# Mutations in a minibinder against polynucleotide kinase

A loop tryptophan, with a tyrosine beside it, presents a broad aromatic surface at this site on polynucleotide kinase. Charged and polar side chains from several helices line much of the rest. The binder is a 64-residue helical miniprotein. Nothing here is measured: the structures are predictions, and every outcome is inferred from them.

Target sequence: MQAMSKIILCRGIQGSGKTTWAKQWVLEDPEHRVRFNNDDIRNMLGKYWVPSREHLVSDIKKDFIVSAMEFGYDIVVDNMNFNPKEIEYYENLVDSTLGYMNCYSLEYKDFFIPLEVCIERDSKRENPIGEEVIRKTYERYKSIIENV

Starting binder: MLEEYLKLDPNKVTPAQRVGKDLADLLFDAYLDSSANGKEYEELVAYADREIAQALRDFEASQQ

Co-folded model of the target and the binder:
Amino acid sequence: MQAMSKIILCRGIQGSGKTTWAKQWVLEDPEHRVRFNNDDIRNMLGKYWVPSREHLVSDIKKDFIVSAMEFGYDIVVDNMNFNPKEIEYYENLVDSTLGYMNCYSLEYKDFFIPLEVCIERDSKRENPIGEEVIRKTYERYKSIIENV
Amino acid sequence: MLEEYLKLDPNKVTPAQRVGKDLADLLFDAYLDSSANGKEYEELVAYADREIAQALRDFEASQQ
Repeated sequence: MQAMSKIILCRGIQGSGKTTWAKQWVLEDPEHRVRFNNDDIRNMLGKYWVPSREHLVSDIKKDFIVSAMEFGYDIVVDNMNFNPKEIEYYENLVDSTLGYMNCYSLEYKDFFIPLEVCIERDSKRENPIGEEVIRKTYERYKSIIENV
Repeated sequence: MLEEYLKLDPNKVTPAQRVGKDLADLLFDAYLDSSANGKEYEELVAYADREIAQALRDFEASQQ
């Protein structure tokens, strides 16, 4: 009988509640569940937005996921995860585990709440991202959000 | 330069435009994934314009 672990990809724009849900999900079984988040890495590196370091953030993410898979953890990727090439990466990754001891599946957890709710939640943050950025985000991913 | 590439239809690009489009999308998706605001967008534009220009030069050189 083959063991089955999972990678959960959160999808949602800023202010959609991904991080709150993902942290709680890990706390329900912290010995077997781990969370990855790009902003935690950006902050760990010393400043959350340095465009030239984004390749490093991506490489750290991939190393984290592969390492966690080697130990058989269930993994939640608490990022926006709308980019099709990133989705393809995860699909190929889990497919490569078929037939091995630590076989993985890919799941989605979507946080497609109303845009105005996301803007409202953001406005209450200590460091708001801002309505302009959130609307720009929604418009870019609208075809995914509205056709789920 | 960044914004011009972001507007391109990914299904109607030349090979050179593909190079710029993929990089533009990668960088812009990373920006939106971050906690960055509108002020930090200008930092992205400056960086992305330089990187796209270099990527296009590298592509052109590889075609010789």

At the start, binder Asp22 on helix 2 pairs with target Lys85, and Asp25 and Asp29 pair with target Arg140. The binder's following loop reaches target Arg42 and Tyr48, and its helix 3 passes target Trp49 and Pro51. Each round tests one binder mutation against the template, the best design so far.

## Round 1

L26F is predicted to stabilize the complex and enters the template. Leu26, on binder helix 2, has no consistent partner, whereas Phe26 lies against target Glu54, His55 and Ser58. The larger, flat ring probably covers a stretch of helix that leucine leaves open. Binder Asp33 also rearranges, exchanging its salt bridge with target Arg42 for a backbone hydrogen bond.

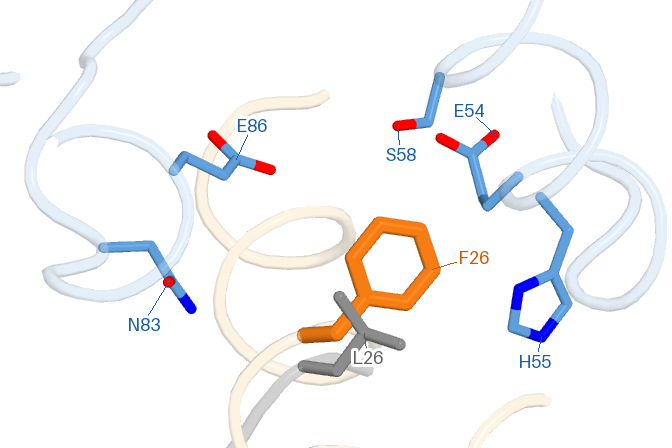
L26F near target Glu54, His55 and Ser58, with the old side chain in gray, the new one in orange and target residues in blue. Throughout, dashed lines are the polar contacts of just the one model drawn; a bond that most other predictions lack is treated as absent in the text.

## Round 2

A36V leaves predicted stability about the same, and the template keeps alanine. In the binder's loop, Ala36 touches target Trp49, and valine reaches Tyr48 as well. The branched side chain fits beside these rings, but the extra contact brings no evident benefit.

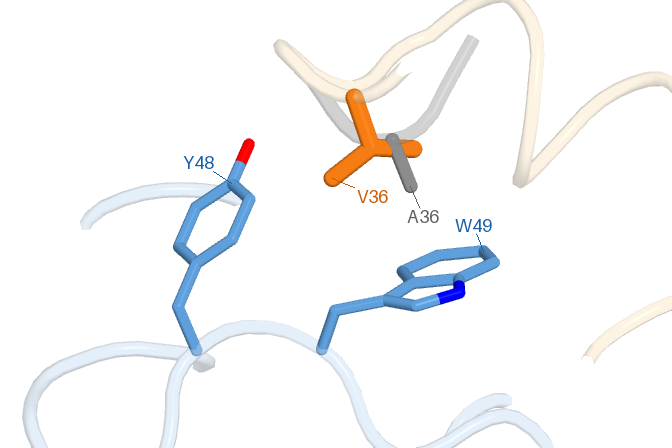
A36V beside target Tyr48 and Trp49.

## Round 3

L23M makes no clear predicted difference and is not adopted. Leu23, on binder helix 2, only grazes target His55, while the longer, flexible methionine settles against it. Either nonpolar side chain appears adequate here.

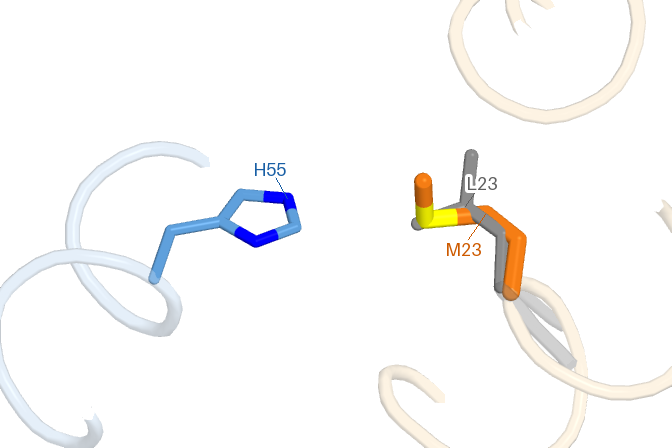
L23M beside target His55.

## Round 4

Y47S gives a predicted gain, and the template becomes L26F/Y47S. Tyr47, on binder helix 3, rests against target Pro51 and Ser52. Serine keeps the proline contact and forms a hydrogen bond to the backbone of Ser52. A short hydroxyl side chain may suit the start of this target helix because it can approach the main chain without crowding it.

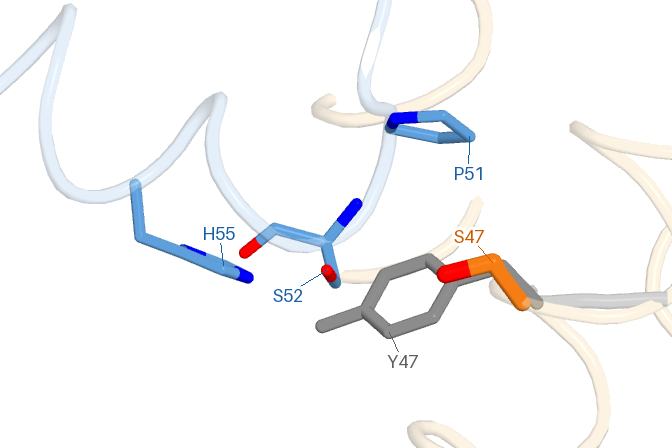
Y47S near target Pro51, Ser52 and His55.

## Round 5

L44W is predicted to destabilize the complex substantially, so leucine stays. Leu44, on binder helix 3, just brushes target Trp49 and Pro51, and tryptophan contacts both more fully. However, binder Ser35 loses target Tyr48, and binder Asn37 loses target Val133 and Thr137. The bulky indole may be accommodated only by shifting the binder's loop.

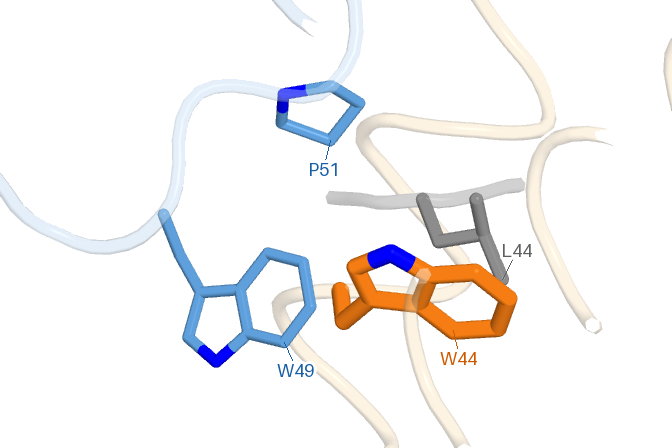
L44W beside target Trp49 and Pro51.

## Round 6

With D29W the predicted loss is large, and the template is unchanged. Asp29, on binder helix 2, forms hydrogen bonds to target Asn83 and Tyr141 and a salt bridge with Arg140. Tryptophan keeps a bond to Tyr141 and spreads over Met80, Phe82 and Asn83, but gives up the salt bridge and the Asn83 bond. Added nonpolar contact seems a poor substitute for a well-matched carboxylate.

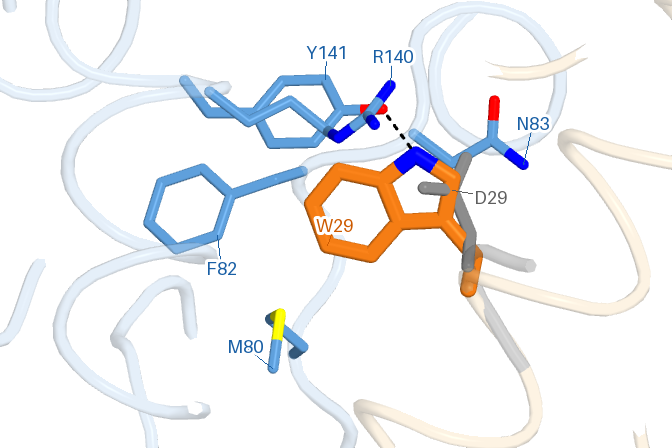
D29W among target Met80, Phe82, Asn83, Arg140 and Tyr141.

## Round 7

N37L brings a large predicted loss and is set aside. In the template, Asn37 of the binder's loop touches target Val133 and forms a hydrogen bond to Thr137. Leucine, whose side chain cannot make such a bond, lies against Tyr48 instead, and the contacts of binder Asp33 and Ser35 change too. The polar amide may help position this loop.

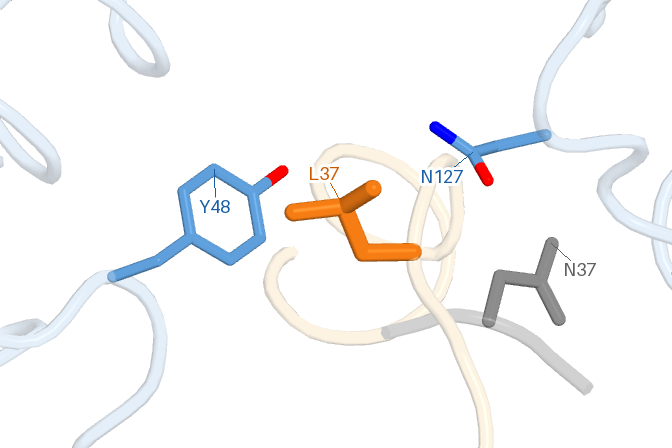
N37L near target Tyr48 and Asn127, with the old binder superimposed on the new pose.

## Round 8

S47K is predicted to destabilize the complex sharply, and serine is retained. Lysine still touches target Pro51 but lacks the bond to the Ser52 backbone, while binder Asp33 loses contact with target Asn79 and Met80. Since serine outperforms both tyrosine and lysine, this helix 3 position probably favors a small side chain.

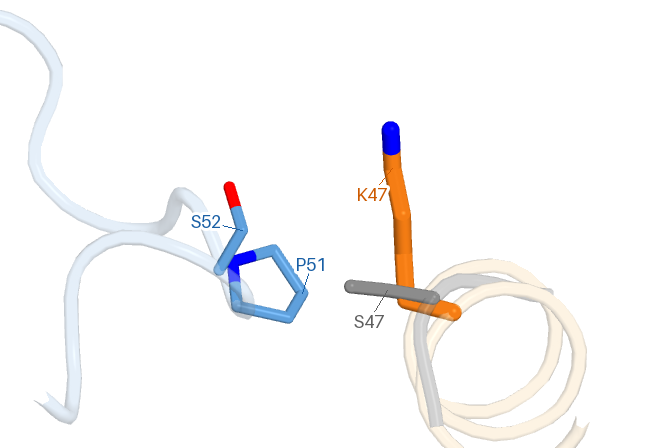
S47K beside target Pro51 and Ser52.

## Round 9

For L23Q the outcome is a predicted loss, so the template keeps Leu23. Glutamine replaces leucine's glancing contact with a hydrogen bond to target His55, which does not explain the decline. As methionine is tolerated, nonpolar character may matter more here than a bond for which water can compete.

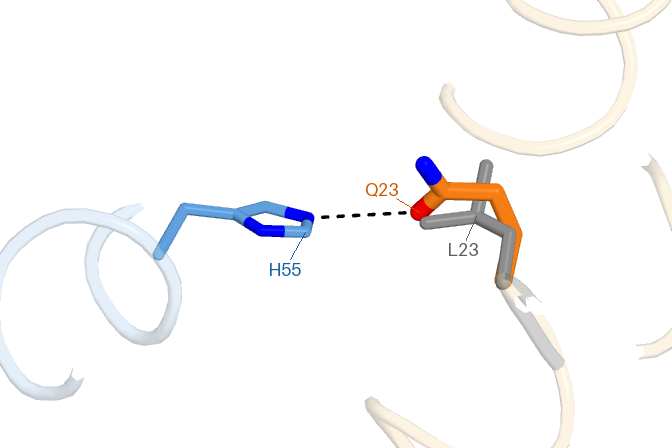
L23Q beside target His55.

## Round 10

A30Y is essentially neutral in the prediction and is not carried forward. Ala30, on binder helix 2, touches target Glu54 and bonds to Arg42 through its backbone. Tyrosine preserves both interactions and adds hydrogen bonds to target Ser58, Lys61 and Glu86, while binder Asn37 loses its bond to target Thr137. That loss, or the cost of stripping water from polar groups, may offset the new bonds.

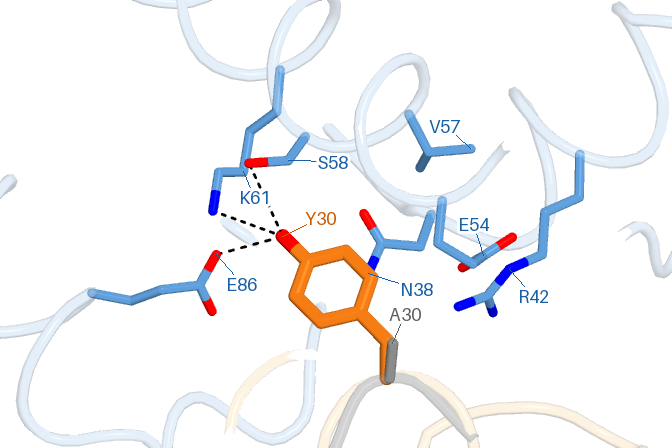
A30Y among target Arg42, Glu54, Ser58, Lys61 and Glu86.

## Round 11

E43R is predicted to destabilize the complex, leaving Glu43 in the template. Both side chains touch target Pro51 from binder helix 3, but arginine brings a positive charge close to target Lys47. Repulsion between the like charges is the likely cause.

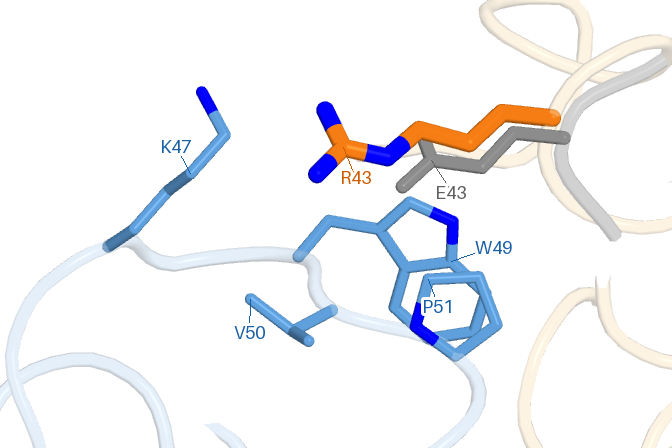
E43R near target Lys47, Trp49 and Pro51.

## Round 12

F26L, which restores the starting residue, yields a predicted loss, and phenylalanine stays. The ring's contacts with target Glu54, His55 and Ser58 disappear, and leucine touches Glu86 instead. This agrees with round 1 and supports the value of an aromatic face against this helix, now with binder Ser47 in place.

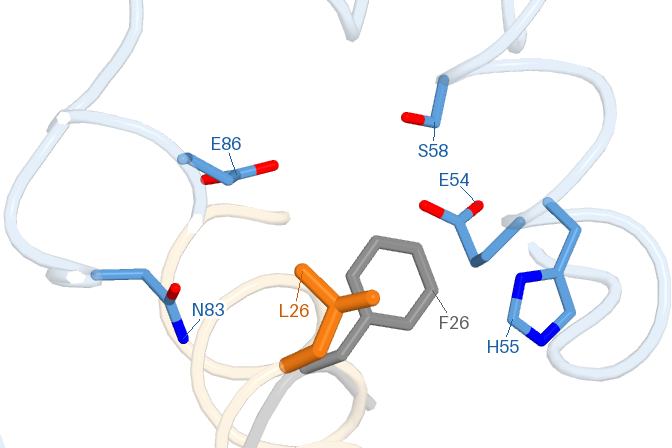
F26L near target Glu54, His55, Ser58 and Glu86.

## Round 13

D25W results in a predicted loss and is dropped. Asp25, on binder helix 2, forms a salt bridge with target Arg140, whereas tryptophan only lies against it. Aromatic rings can interact well with arginine, but here an opposite charge appears to be the better partner.

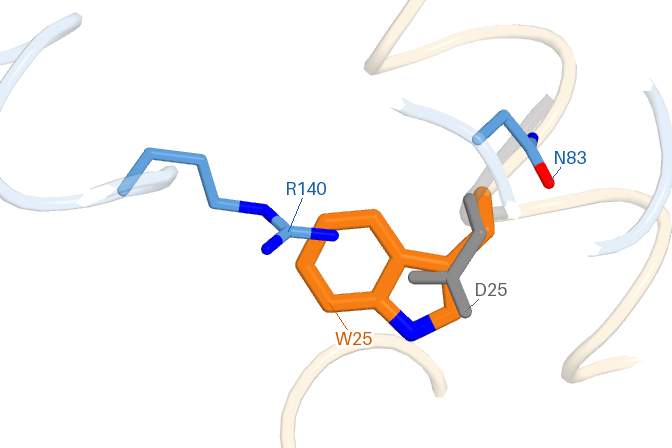
D25W near target Asn83 and Arg140.

## Round 14

E40M is predicted to stabilize the complex, making L26F/E40M/Y47S the template. In the preceding template, Glu40 on binder helix 3 touches only target Trp49. Methionine contacts both Tyr48 and Trp49 and makes a backbone hydrogen bond to Trp49, while binder Ser35 gains a bond to target Tyr48. A flexible, sulfur-containing side chain plausibly suits the two rings better than a carboxylate does.

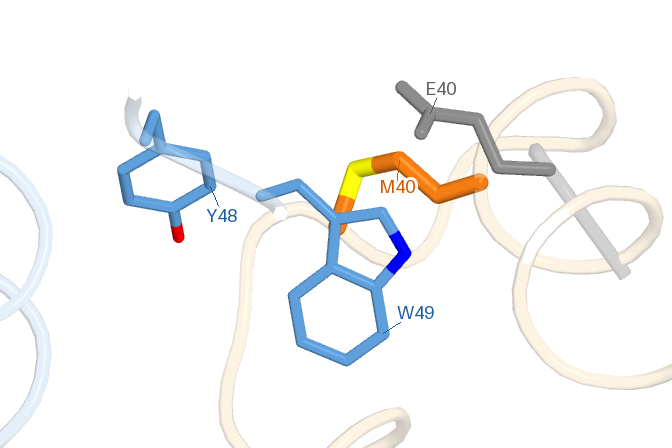
E40M beside target Tyr48 and Trp49.

## Round 15

Y31K produces a steep predicted loss, so tyrosine remains. Both residues touch target Trp49 from binder helix 2, but with lysine, binder Ser34, Ser35 and Met40 all lose interactions with target Tyr48. The tyrosine ring may support the arrangement around this aromatic pair in a way that a flexible, charged chain cannot.

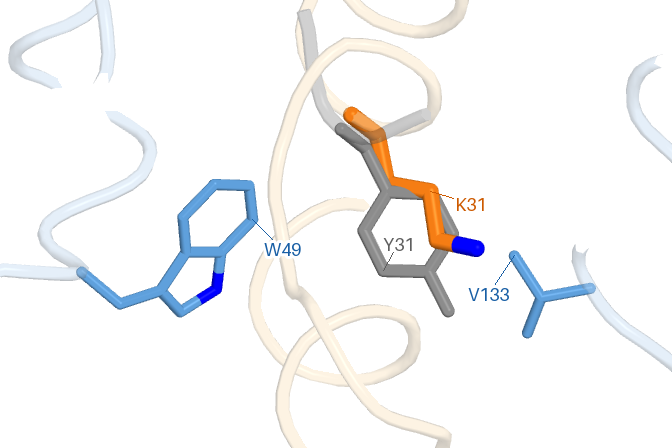
Y31K near target Trp49 and Val133.

## Round 16

M40Q is predicted to destabilize the complex and is not kept. Glutamine retains the contact and backbone bond with target Trp49 but loses Tyr48, as do binder Ser34 and Ser35. Glutamate, glutamine and methionine are similar in length, so methionine's advantage probably comes from its nonpolar character.

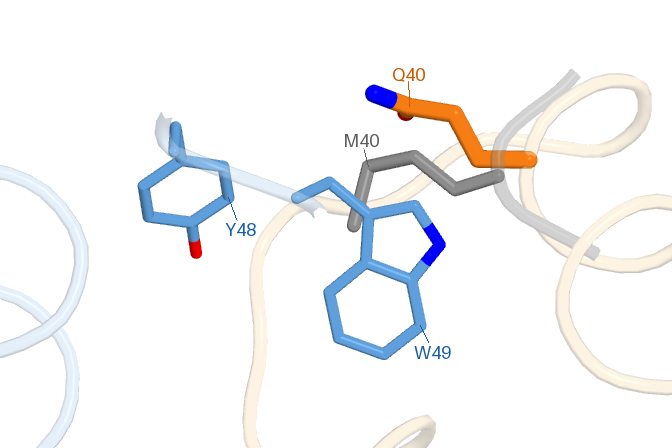
M40Q beside target Tyr48 and Trp49.

## Round 17

F28R leads to a large predicted loss, and the template retains phenylalanine. Phe28, on binder helix 2, rests against target Arg140. Arginine stays in contact but sets one positive charge beside another, and the salt bridge from binder Asp25 to target Arg140 disappears. Repulsion and the loss of this pairing probably both contribute.

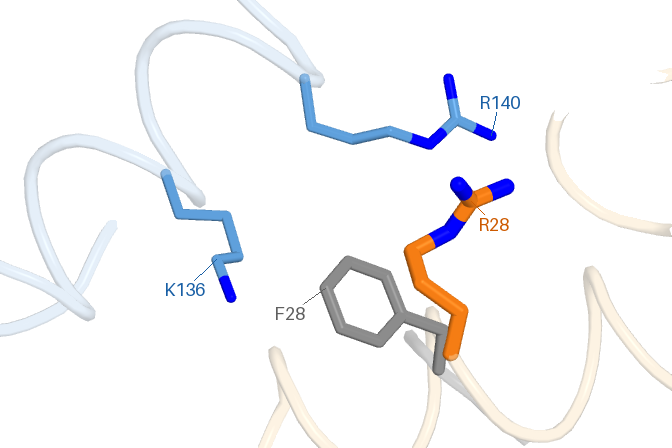
F28R near target Lys136 and Arg140.

## Round 18

D22L has little predicted effect, and aspartate is kept. On binder helix 2, the salt bridge from Asp22 to target Lys85 gives way to a simple contact from leucine. Either the charge pair contributes little, or contact with the lysine's hydrocarbon chain makes up for it.

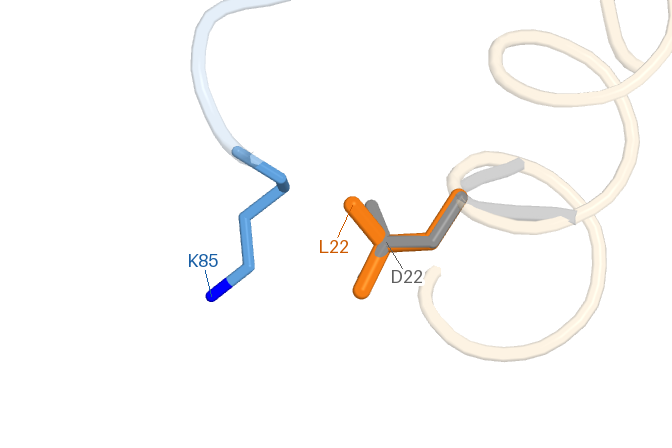
D22L beside target Lys85.

## The final design

The best design overall is L26F/E40M/Y47S. It shows a large predicted gain over the starting binder, and its interface is modelled with confidence.

Final binder: MLEEYLKLDPNKVTPAQRVGKDLADFLFDAYLDSSANGKMYEELVASADREIAQALRDFEASQQ

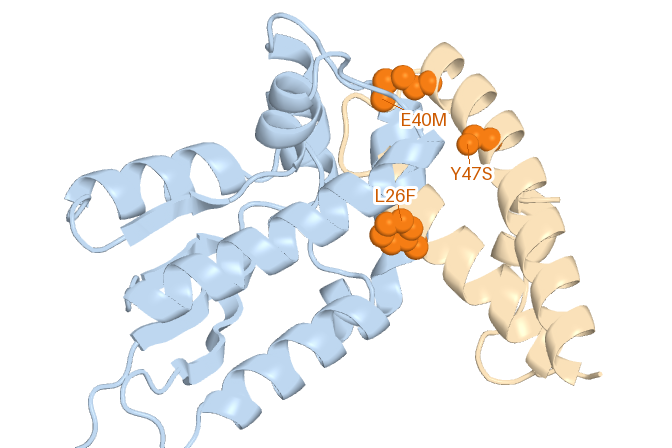
The whole final complex, with the target in pale blue, the binder in pale orange and the side chains that differ from the start as orange spheres.

Some interactions vary between models. In the final one, binder Ser47 touches target Pro51 without the bond to Ser52, and binder Asn37 has no steady contact, so the explanations based on their hydrogen bonds remain tentative.

## What the target favors

Around target Arg140, the predictions favor carboxylates at binder positions 25 and 29, with Asp29 also bonding to target Asn83 and Tyr141, and an uncharged ring at position 28. Target Tyr48 and Trp49 are best served by nonpolar methionine at binder position 40 and aromatic tyrosine at 31. The target helix bearing Glu54, His55 and Ser58 prefers phenylalanine to leucine at binder position 26, while Pro51 suits a small serine at binder position 47.

In the binder's loop, asparagine is favored over leucine at position 37. Binder Leu32 and Asp33 also form part of the interface, meeting target Gln14 and Arg42 among other residues, but are not varied here. Binder positions 22, 30 and 36 tolerate the substitutions tried, and 23 accepts methionine but fares worse with glutamine.

The predictions disfavor positive charge at binder positions 28, 31, 43 and 47, tryptophan in place of the aspartates that meet target Arg140, and added bulk at binder position 44. Extra contacts alone are a poor guide: the favored side chains match the local charge and shape while preserving the interactions around them.